Sequence variants of an antibody Fv against a DUF2087 protein

The target was a DUF2087 domain-containing protein from Shouchella.

Target sequence: MKIGQLEKENIIRHFIGKDGRLKTIPAKFKKKLILLEHMLTGLEENIVYEEREINAHIQSFHDDFATIRRAWVETGFMERKEGRYTLVSPAKRPAFFNETN

Starting Fv, numbered sequentially along each chain: VH: QVQLQQSGPRLVRPSQTLSLTCAISGDSVSNSGSIWSWIRQSPSRGLEWLGRTRYVYVWPNDYAVSVKSRITVNPDTSRNQFTLQLNSVTPEDTALYYCARSPFTEYSARNHVFEYWGQGTLVTVSS VL: QSALTQPASVSGSPGQSITISCTGTSSKLGYGKSVNWYQQHPDKAPKVLLYENSKRASGVSSRFSGSKSGNTASLTISGLQAEDQADYHCSSRFGHRELVFGGGTKLTVL

This is the structural model for those sequences.
């Protein structure tokens, strides 16, 4: 079991309730990225989503979908073009989690 | 290959708890690459997905809104099985109950495909 | 009751082709949602036929094909055979965390 995975799981447990909902958006950038990645759960690669579909997906985790949706685009987890959204492949995401040592 | 064997009572009284068990062979209930679901079937409602569990600590169970307040799905690693508990049953819960297995891969549509099914357990809720 | 609408029954003669439709409300089979199809013989559990609209499960005959356009998915069975007589169910995601099935279609082979 990788140490980074245990740290991610502990952070998720702190911010995500038993119902799977985000209690509060973390202020610290590293924690925010971990939660943003977690909330991508259930989205599919190679699908072009309408904004209302992305909003509904986020609402299963958190009521402030506009903040989360904007953050996904700003951090490179999703791309937006002409009001439509696609998931950025894990291999092409920014290496925010590749900080070592 | 995966096989699912169901067990449990066939008659439950109104207001009691319906409990069913799905025993797994050819896979492990703790396999993070597998999703374990309960589905029921009745003449009036057809097939109805009830809920699922994936044995990953940070992944909460998902339940259908219609039963969310009454349902629990629990893995049991020691017996390699998972259970359905449905509280406060009424005659409308009378149905043929199935357990099912889906694969899990991140961001995959296949996560919603029920590849393996149990044999079914007809549960009657009646006085 | 079902959020996905299927005809209650369809029929055909051996050798013919038949099509079973599955139509959702505004967003259930809309853009970005895939449809799965299951075959169920009497007194048997359902068996997956197609997934992701058109991909065949292992061991499924190429006589079974699928497509999706807008909010309507279709299962087509060509070269109809007696053993195709069964119930057919479509399914898709409902919102983000739930799955839904169509009401089912009974296929009768004449």
């Amino acid at each position: 079991m990788k140490i980074g995975q245990l740290e991610k799981e502990n952070i998720i447990r702190h911010f995500i309730g038993k119902d799977g909902r985000l209690k509060t958006i973390p202020a610290k950038f590293k924690k925010k990225l971990i939660l943003l990645e977690h909330m991508l759960t259930g989205l599919e690669e190679n699908i072009v989503y309408e904004e209302r579909e992305i909003n509904a997906h986020i609402q299963s985790f958190h009521d402030d979908f506009a903040t989360i949706r904007r953050a996904w685009v700003e951090t490179g987890f999703m791309e937006r073009k002409e009001g439509r959204y696609t998931l950025v492949s894990p291999a092409k995401r920014p290496a925010f989690f590749n900080e070592t040592n | 290959q995966v096989q699912l064997q169901q067990s449990g009572p066939r008659l439950v009284r109104p207001s009691q708890t319906l409990s069913l068990t799905c025993a797994i062979s050819g896979d492990s209930v703790s396999n993070s690459g597998s999703i374990w679901s309960w589905i029921r079937q009745s003449p009036s409602r057809g097939l109805e997905w009830l809920g699922r569990t994936r044995y990953v600590y940070v992944w909460p169970n998902d339940y259908a809104v219609s039963v969310k307040s009454r349902i629990t799905v629990n893995p049991d690693t020691s017996r390699n099985q998972f259970t359905l508990q449905l509280n406060s049953v009424t005659p409308e819960d009378t149905a043929l109950y199935y357990c099912a297995r889906s694969p899990f891969t991140e961001y995959s549509a296949r996560n919603h495909v029920f590849e393996y099914w149990g044999q079914g357990t007809l549960v009657t809720v009646s006085s | 009751q079902s959020a996905l609408t299927q005809p209650a029954s369809v029929s055909g003669s051996p050798g013919q082709s038949i099509t079973i439709s599955c139509t959702g409300t505004s967003s259930k089979l809309g853009y970005g949602k895939s449809v799965n199809w299951y075959q169920q013989h009497p007194d048997k559990a359902p068996k997956v036929l197609l997934y992701e609209n058109s991909k065949r499960a292992s061991g499924v005959s190429s006589r079974f094909s699928g497509s999706k356009s807008g909010n309507t998915a279709s299962l087509t069975i060509s070269g109809l055979q007696a053993e195709d007589q069964a119930d057919y169910h479509c399914s898709s995601r409902f919102g983000h965390r739930e799955l839904v099935f169509g009401g089912g279609t009974k296929l009768t082979v004449l």

All structures and all shifts in binding described here were computed predictions, and none was checked by experiment.

The first variant, heavy-chain Tyr57Asp with light-chain His96Arg, ranked far worse than the starting Fv, which remained the parent sequence. Tyr57 had rested against target Arg13, and His96 had hydrogen-bonded to target His57 and Ser60. The variant could not be placed reliably on the target, so its contacts were unknown and neither change could be blamed alone.

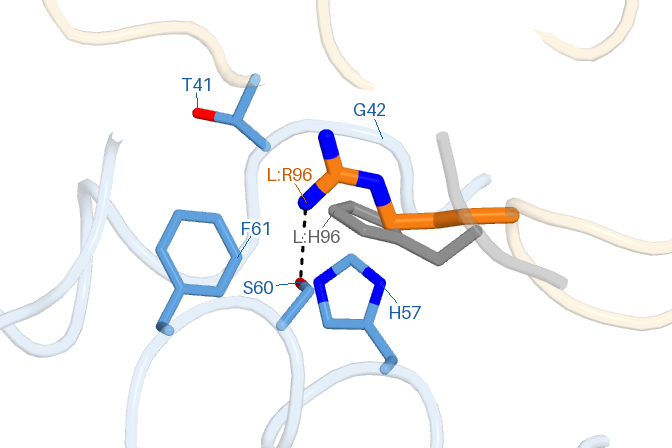
Light-chain His96Arg is shown near target His57 and Ser60, with the old side chain gray, the new one orange and target residues blue. Only one of the repeated predictions is pictured each time, with dashes for its possible hydrogen bonds; the discussion ignores those that don't recur across predictions.

Heavy-chain Val56His was more likely to bind, by the model, and became the parent sequence. Neither residue held a steady contact with the target, so the benefit may have been indirect. Neighboring Tyr57 gained contacts with target Glu9 and Ile12, and light-chain Lys33 with target Ile47, although contacts with target Gly42 and Leu43 were lost.

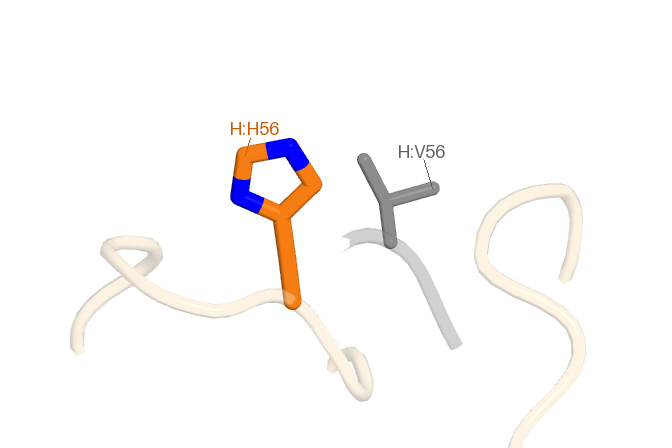
Heavy-chain Val56His is shown with no target residue close enough to draw.

Heavy-chain Tyr107Phe ranked far worse and was dropped. This CDR-H3 tyrosine had lain among target Leu40, Glu44, Leu87, Pro90 and Arg93, hydrogen-bonding to Arg93 and pairing its backbone with that of Glu45. The variant gave no dependable complex. Since phenylalanine lacks only the hydroxyl, that group and its bond to Arg93 probably helped anchor the loop.

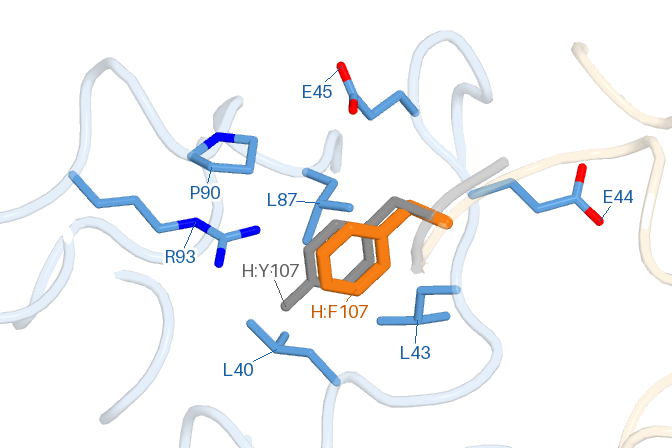
Heavy-chain Tyr107Phe is shown among target Leu40, Glu45, Leu87, Pro90 and Arg93.

Light-chain Ser27Glu/Tyr31Phe left the ranking about the same and was not kept. Ser27 had only grazed target Glu53, whereas the glutamate formed a salt bridge with target Arg52. Phe31 preserved the tyrosine's contact with target Val48 and also reached Arg84. Losses elsewhere, including a hydrogen bond from light-chain Arg93 to target Tyr49, may have offset these gains.

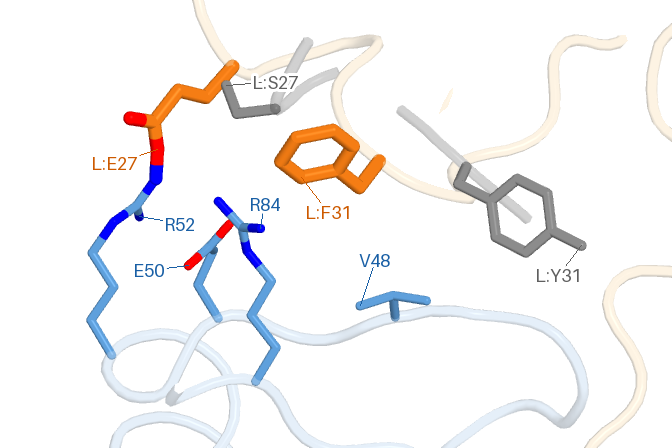
Light-chain Ser27Glu/Tyr31Phe is shown beside target Val48, Arg52 and Arg84.

With heavy-chain Tyr57His, the Fv was far less likely to bind, by the model, and the parent sequence stood. Tyr57 had covered Glu9, Ile12 and Arg13 on a target helix. No reliable placement emerged with histidine, whose smaller, more polar ring may have been a poor match for that surface.

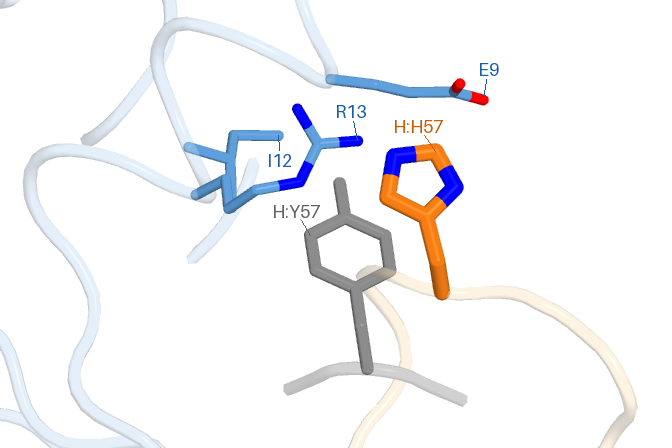
Heavy-chain Tyr57His is shown against target Glu9, Ile12 and Arg13.

Light-chain Tyr31Asn ranked better and was carried forward. Where the tyrosine had leaned on target Val48, the asparagine made a backbone-to-backbone hydrogen bond with it. The smaller side chain plausibly let CDR-L1 approach the main chain of this target loop. Light-chain Arg93 also regained a hydrogen bond to target Gly42 while losing that to Tyr49, and light-chain Lys33 lost a salt bridge with target Glu53.

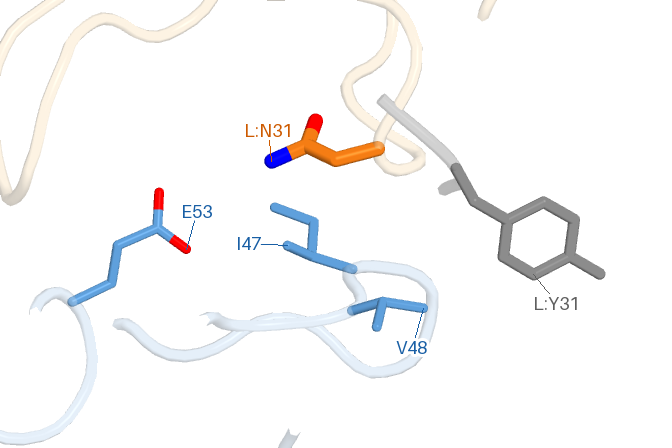
Light-chain Tyr31Asn is shown beside target Ile47, Val48 and Glu53.

Heavy-chain Val58Trp/Ala109Phe ranked far worse and was discarded. Val58 had fitted against target Ile12 and Ile16, while Ala109 had just brushed target Glu44. Both replacements were much bulkier, so crowding was a reasonable suspicion, but there was no trustworthy structure to show which position was responsible.

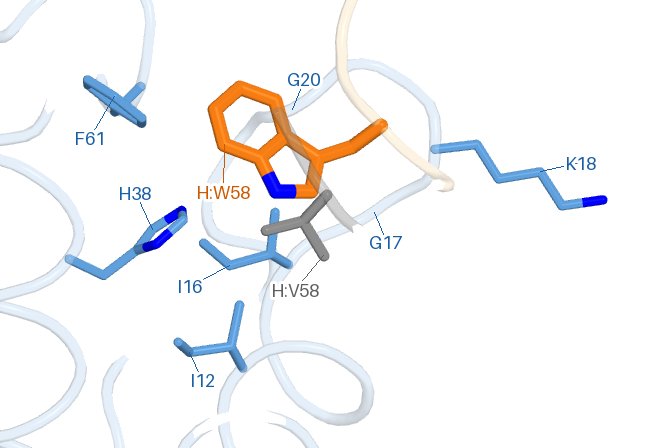
Heavy-chain Val58Trp is shown near target Ile12, Ile16 and His38.

Light-chain Arg93Lys made little difference to the ranking, and arginine stayed. Lysine gave up the arginine's close packing against target Glu44 but retained both the salt bridge to it and the hydrogen bond to the backbone of target Gly42. Either long, positive side chain apparently served.

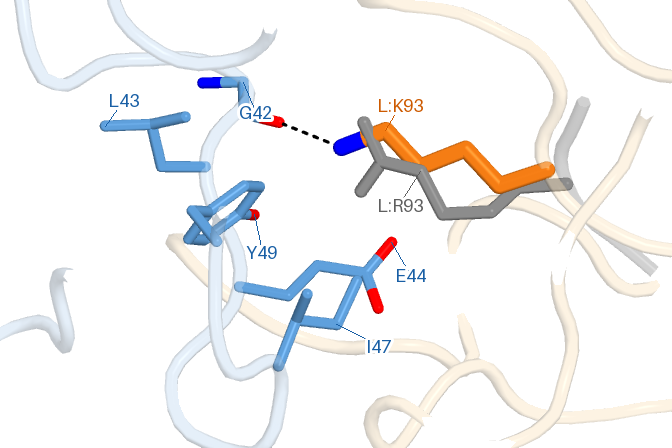
Light-chain Arg93Lys is shown beside target Gly42 and Glu44.

Heavy-chain His56Tyr with light-chain His96Val ranked about level with the parent sequence and was not adopted. Tyr56 reached target Glu9, where histidine had had no steady partner, and Val96 lay against target His57 as its predecessor had. Light-chain Lys33 lost its contact with target Ile47. The changes may each have been neutral or may have cancelled out.

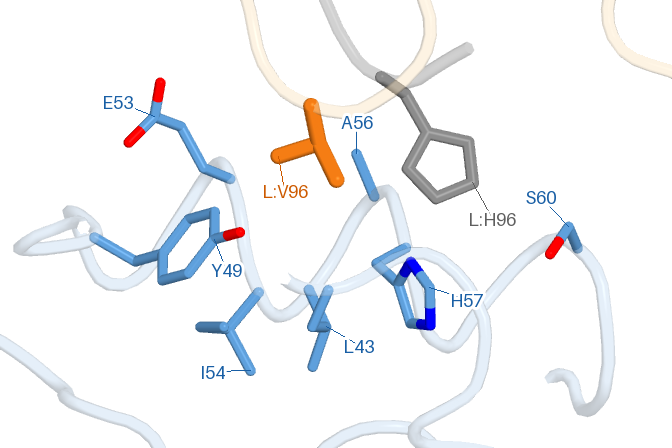
Light-chain His96Val is shown near target Tyr49, His57 and Ser60.

Heavy-chain Tyr57Leu was far less likely to bind, by the model, and was rejected. Leucine still touched target Arg13 but no longer reached Glu9 or Ile12, and adjacent heavy-chain Val58 lost target Ile16. New light-chain bonds to target Glu53 did not compensate. Hydrophobicity alone seemed insufficient here, perhaps because spanning successive turns of the helix takes a broad, flat ring.

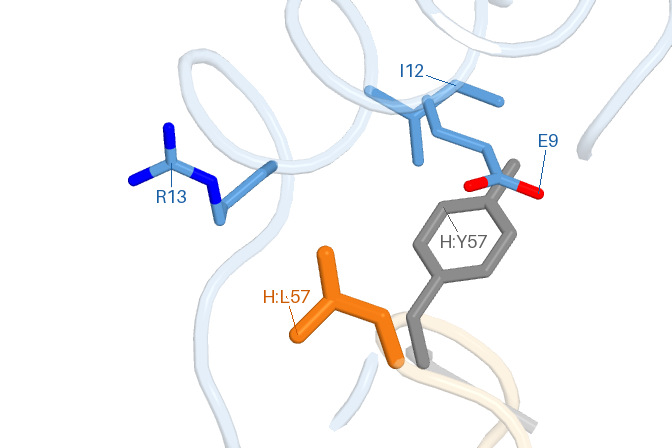
Heavy-chain Tyr57Leu is shown against target Glu9, Ile12 and Arg13.

Light-chain Gly32Ser ranked worse, so glycine was retained. Glycine had skimmed target Asn46 and Ile47, and serine touched Ile47 and Val48 just as lightly. However, the hydrogen bonds from light-chain Asn31 to target Val48 and from light-chain Arg93 to target Gly42 disappeared. Glycine's backbone freedom may have allowed the loop shape that positioned Asn31.

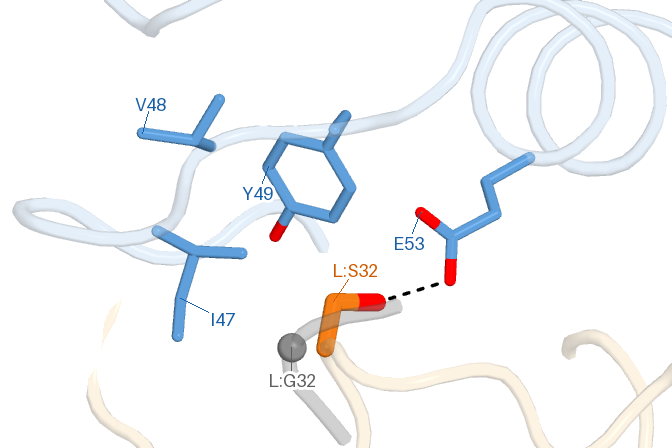
Light-chain Gly32Ser is shown near target Ile47 and Val48, with the old binder laid onto the new pose.

Combining heavy-chain Ser108Asn with light-chain His96Tyr gave a worse ranking, and neither change was kept. Position 108 stayed at the fringe of target Glu44, while Tyr96 maintained the contact with target His57 and added Ala56. These contacts did not explain the decline.

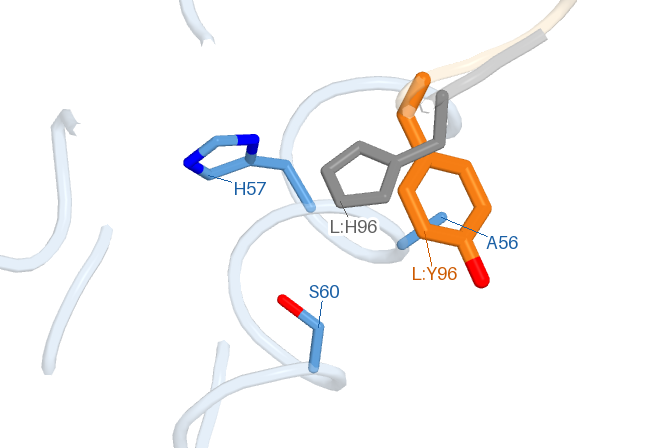
Light-chain His96Tyr is shown beside target Ala56, His57 and Ser60.

Heavy-chain Tyr57Phe with light-chain Arg93Leu was less likely to bind, by the model, and was set aside. Phe57 reproduced the tyrosine's contacts with target Glu9, Ile12 and Arg13. Leu93 only grazed target Glu44 and Ile47, forfeiting the salt bridge to Glu44 and the hydrogen bond to Gly42. Losing these polar interactions was the likelier cause, although neither change was tested alone.

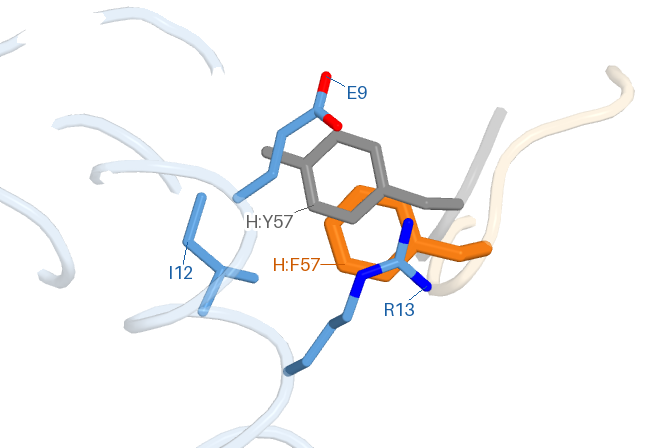
Heavy-chain Tyr57Phe is shown against target Glu9, Ile12 and Arg13.

Heavy-chain Tyr107Phe with light-chain Asn31Phe ranked far worse, leaving the parent sequence in place. Tyr107 had hydrogen-bonded to target Arg93, and Asn31 to the backbone of target Val48, but the variant had no credible bound structure. Tyr107Phe had already done comparable harm by itself, so the effect of Asn31Phe could not be judged.

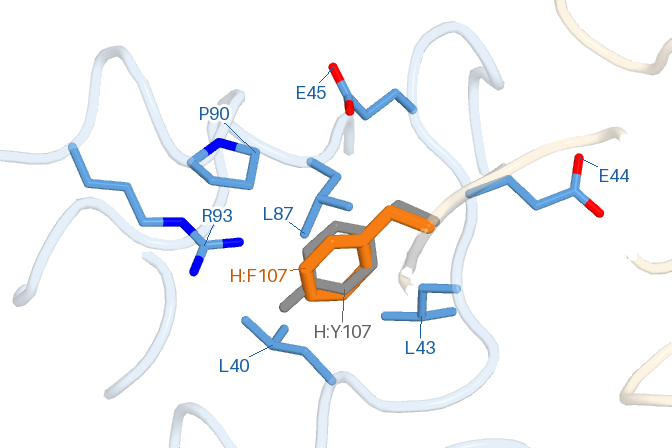
Heavy-chain Tyr107Phe is shown among target Leu40, Leu87, Pro90 and Arg93.

Light-chain Lys33Arg/His96Val ranked better and became the parent sequence. Arg33 kept the lysine's contact with target Ile47 and added a salt bridge with Glu53. Val96 nestled against target Tyr49 and Glu53 as well as His57, the histidine's partner. Valine had brought no net gain in its earlier pairing, which hinted that arginine's longer reach mattered, but no variant isolated either change.

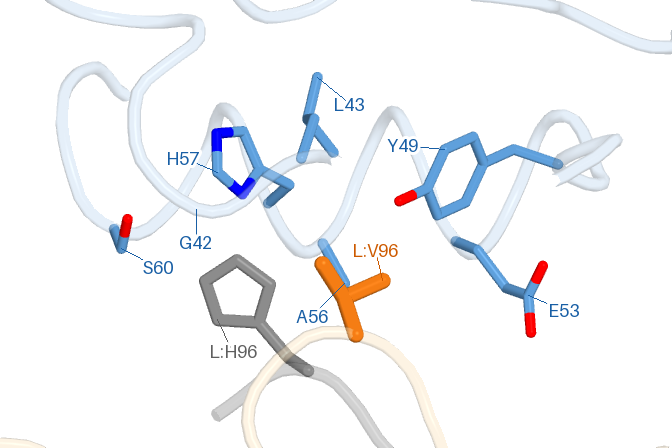
Light-chain His96Val is shown among target Tyr49, Glu53 and His57.

Light-chain Gly32Ile/Arg33His made binding less likely, by the model, and was dropped. Ile32 had no steady contact where glycine had brushed target Asn46 and Ile47. His33 still touched Ile47 but, being shorter and mostly uncharged, made no salt bridge with target Glu53. Light-chain Asn31 lost its backbone bond to target Val48, as it had with Gly32Ser, and bonded to Glu53 instead. Either change could have contributed.

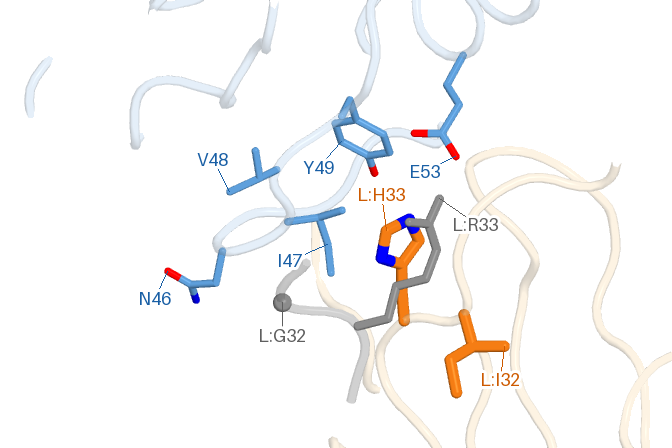
Light-chain Gly32Ile/Arg33His is shown near target Ile47, Val48 and Glu53.

Heavy-chain Pro60Ile with light-chain Lys28Leu ranked better, and both changes were kept. Position 60 traded glancing contacts with target Asp19 and Gly20 for equally faint ones with His38 and Thr41, while position 28 had no steady partner before or after. In the heavy chain, Arg54 and Tyr55 gained hydrogen bonds to target Thr41 and Arg13, respectively, Tyr57 shifted its packing from target Arg13 to Lys8, and Trp59 left Thr41. Removing the rigid proline may have let CDR-H2 resettle, though the two changes were never separated.

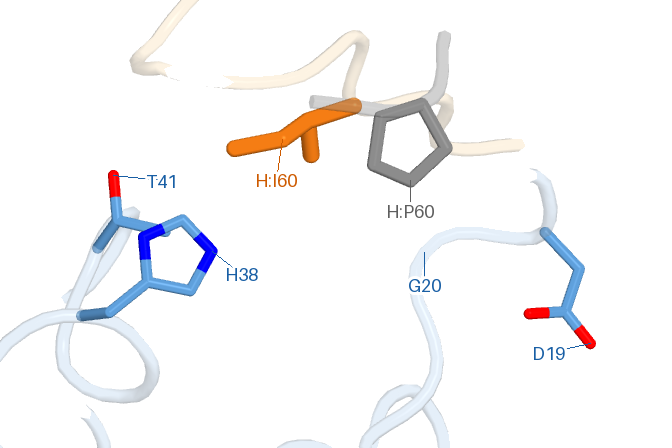
Heavy-chain Pro60Ile is shown near target Asp19, Gly20, His38 and Thr41.

Light-chain Arg97Lys ranked about the same and was not adopted. Arginine had hydrogen-bonded to target His57 and Ser60 and rested against His57 and Phe61. Lysine lay against target Gly42 and His57 without those bonds, suggesting that they were replaceable.

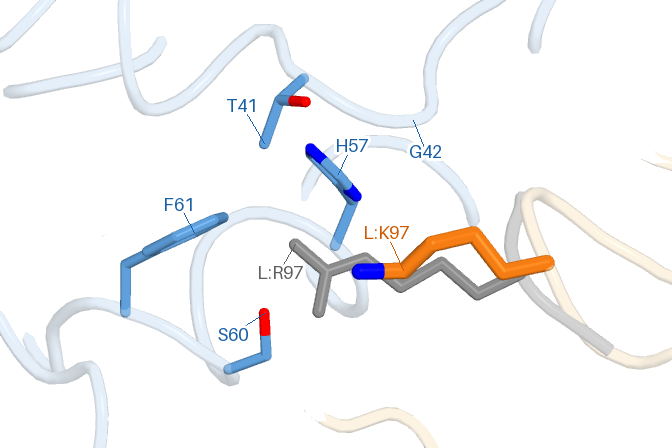
Light-chain Arg97Lys is shown beside target Gly42, His57, Ser60 and Phe61.

The best design overall carried heavy-chain Val56His/Pro60Ile and light-chain Lys28Leu/Tyr31Asn/Lys33Arg/His96Val. It ranked far better than the starting Fv, and its interface was predicted with confidence.

Final Fv: VH: QVQLQQSGPRLVRPSQTLSLTCAISGDSVSNSGSIWSWIRQSPSRGLEWLGRTRYHYVWINDYAVSVKSRITVNPDTSRNQFTLQLNSVTPEDTALYYCARSPFTEYSARNHVFEYWGQGTLVTVSS VL: QSALTQPASVSGSPGQSITISCTGTSSLLGNGRSVNWYQQHPDKAPKVLLYENSKRASGVSSRFSGSKSGNTASLTISGLQAEDQADYHCSSRFGVRELVFGGGTKLTVL

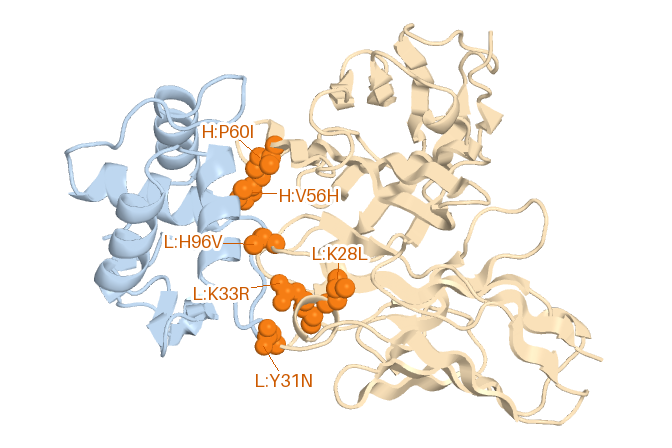
The whole final complex is shown with the target pale blue, the binder pale orange and the side chains that differ from the start as orange spheres.

Against this target, the predictions favored two heavy-chain tyrosines as anchors. Tyr107 offered a ring to target Leu40, Leu87 and Pro90 and a hydrogen bond to Arg93, and even phenylalanine was a poor substitute. Tyr57 covered the target helix at Glu9 and Ile12, where histidine and leucine fared badly. Histidine was preferred to valine at heavy-chain position 56, and heavy-chain Ile60 was favored together with light-chain Leu28.

In the light chain, the predictions favored a compact Asn31 beside a flexible Gly32 for backbone pairing with target Val48. They also favored positive side chains facing the target's glutamates: arginine at 33 for Glu53, accompanied by Val96, and arginine or lysine at 93 for Glu44. They argued against replacing Gly32 and, on the weaker evidence of paired changes, against removing those charges or adding bulky rings at heavy-chain positions 58 and 109.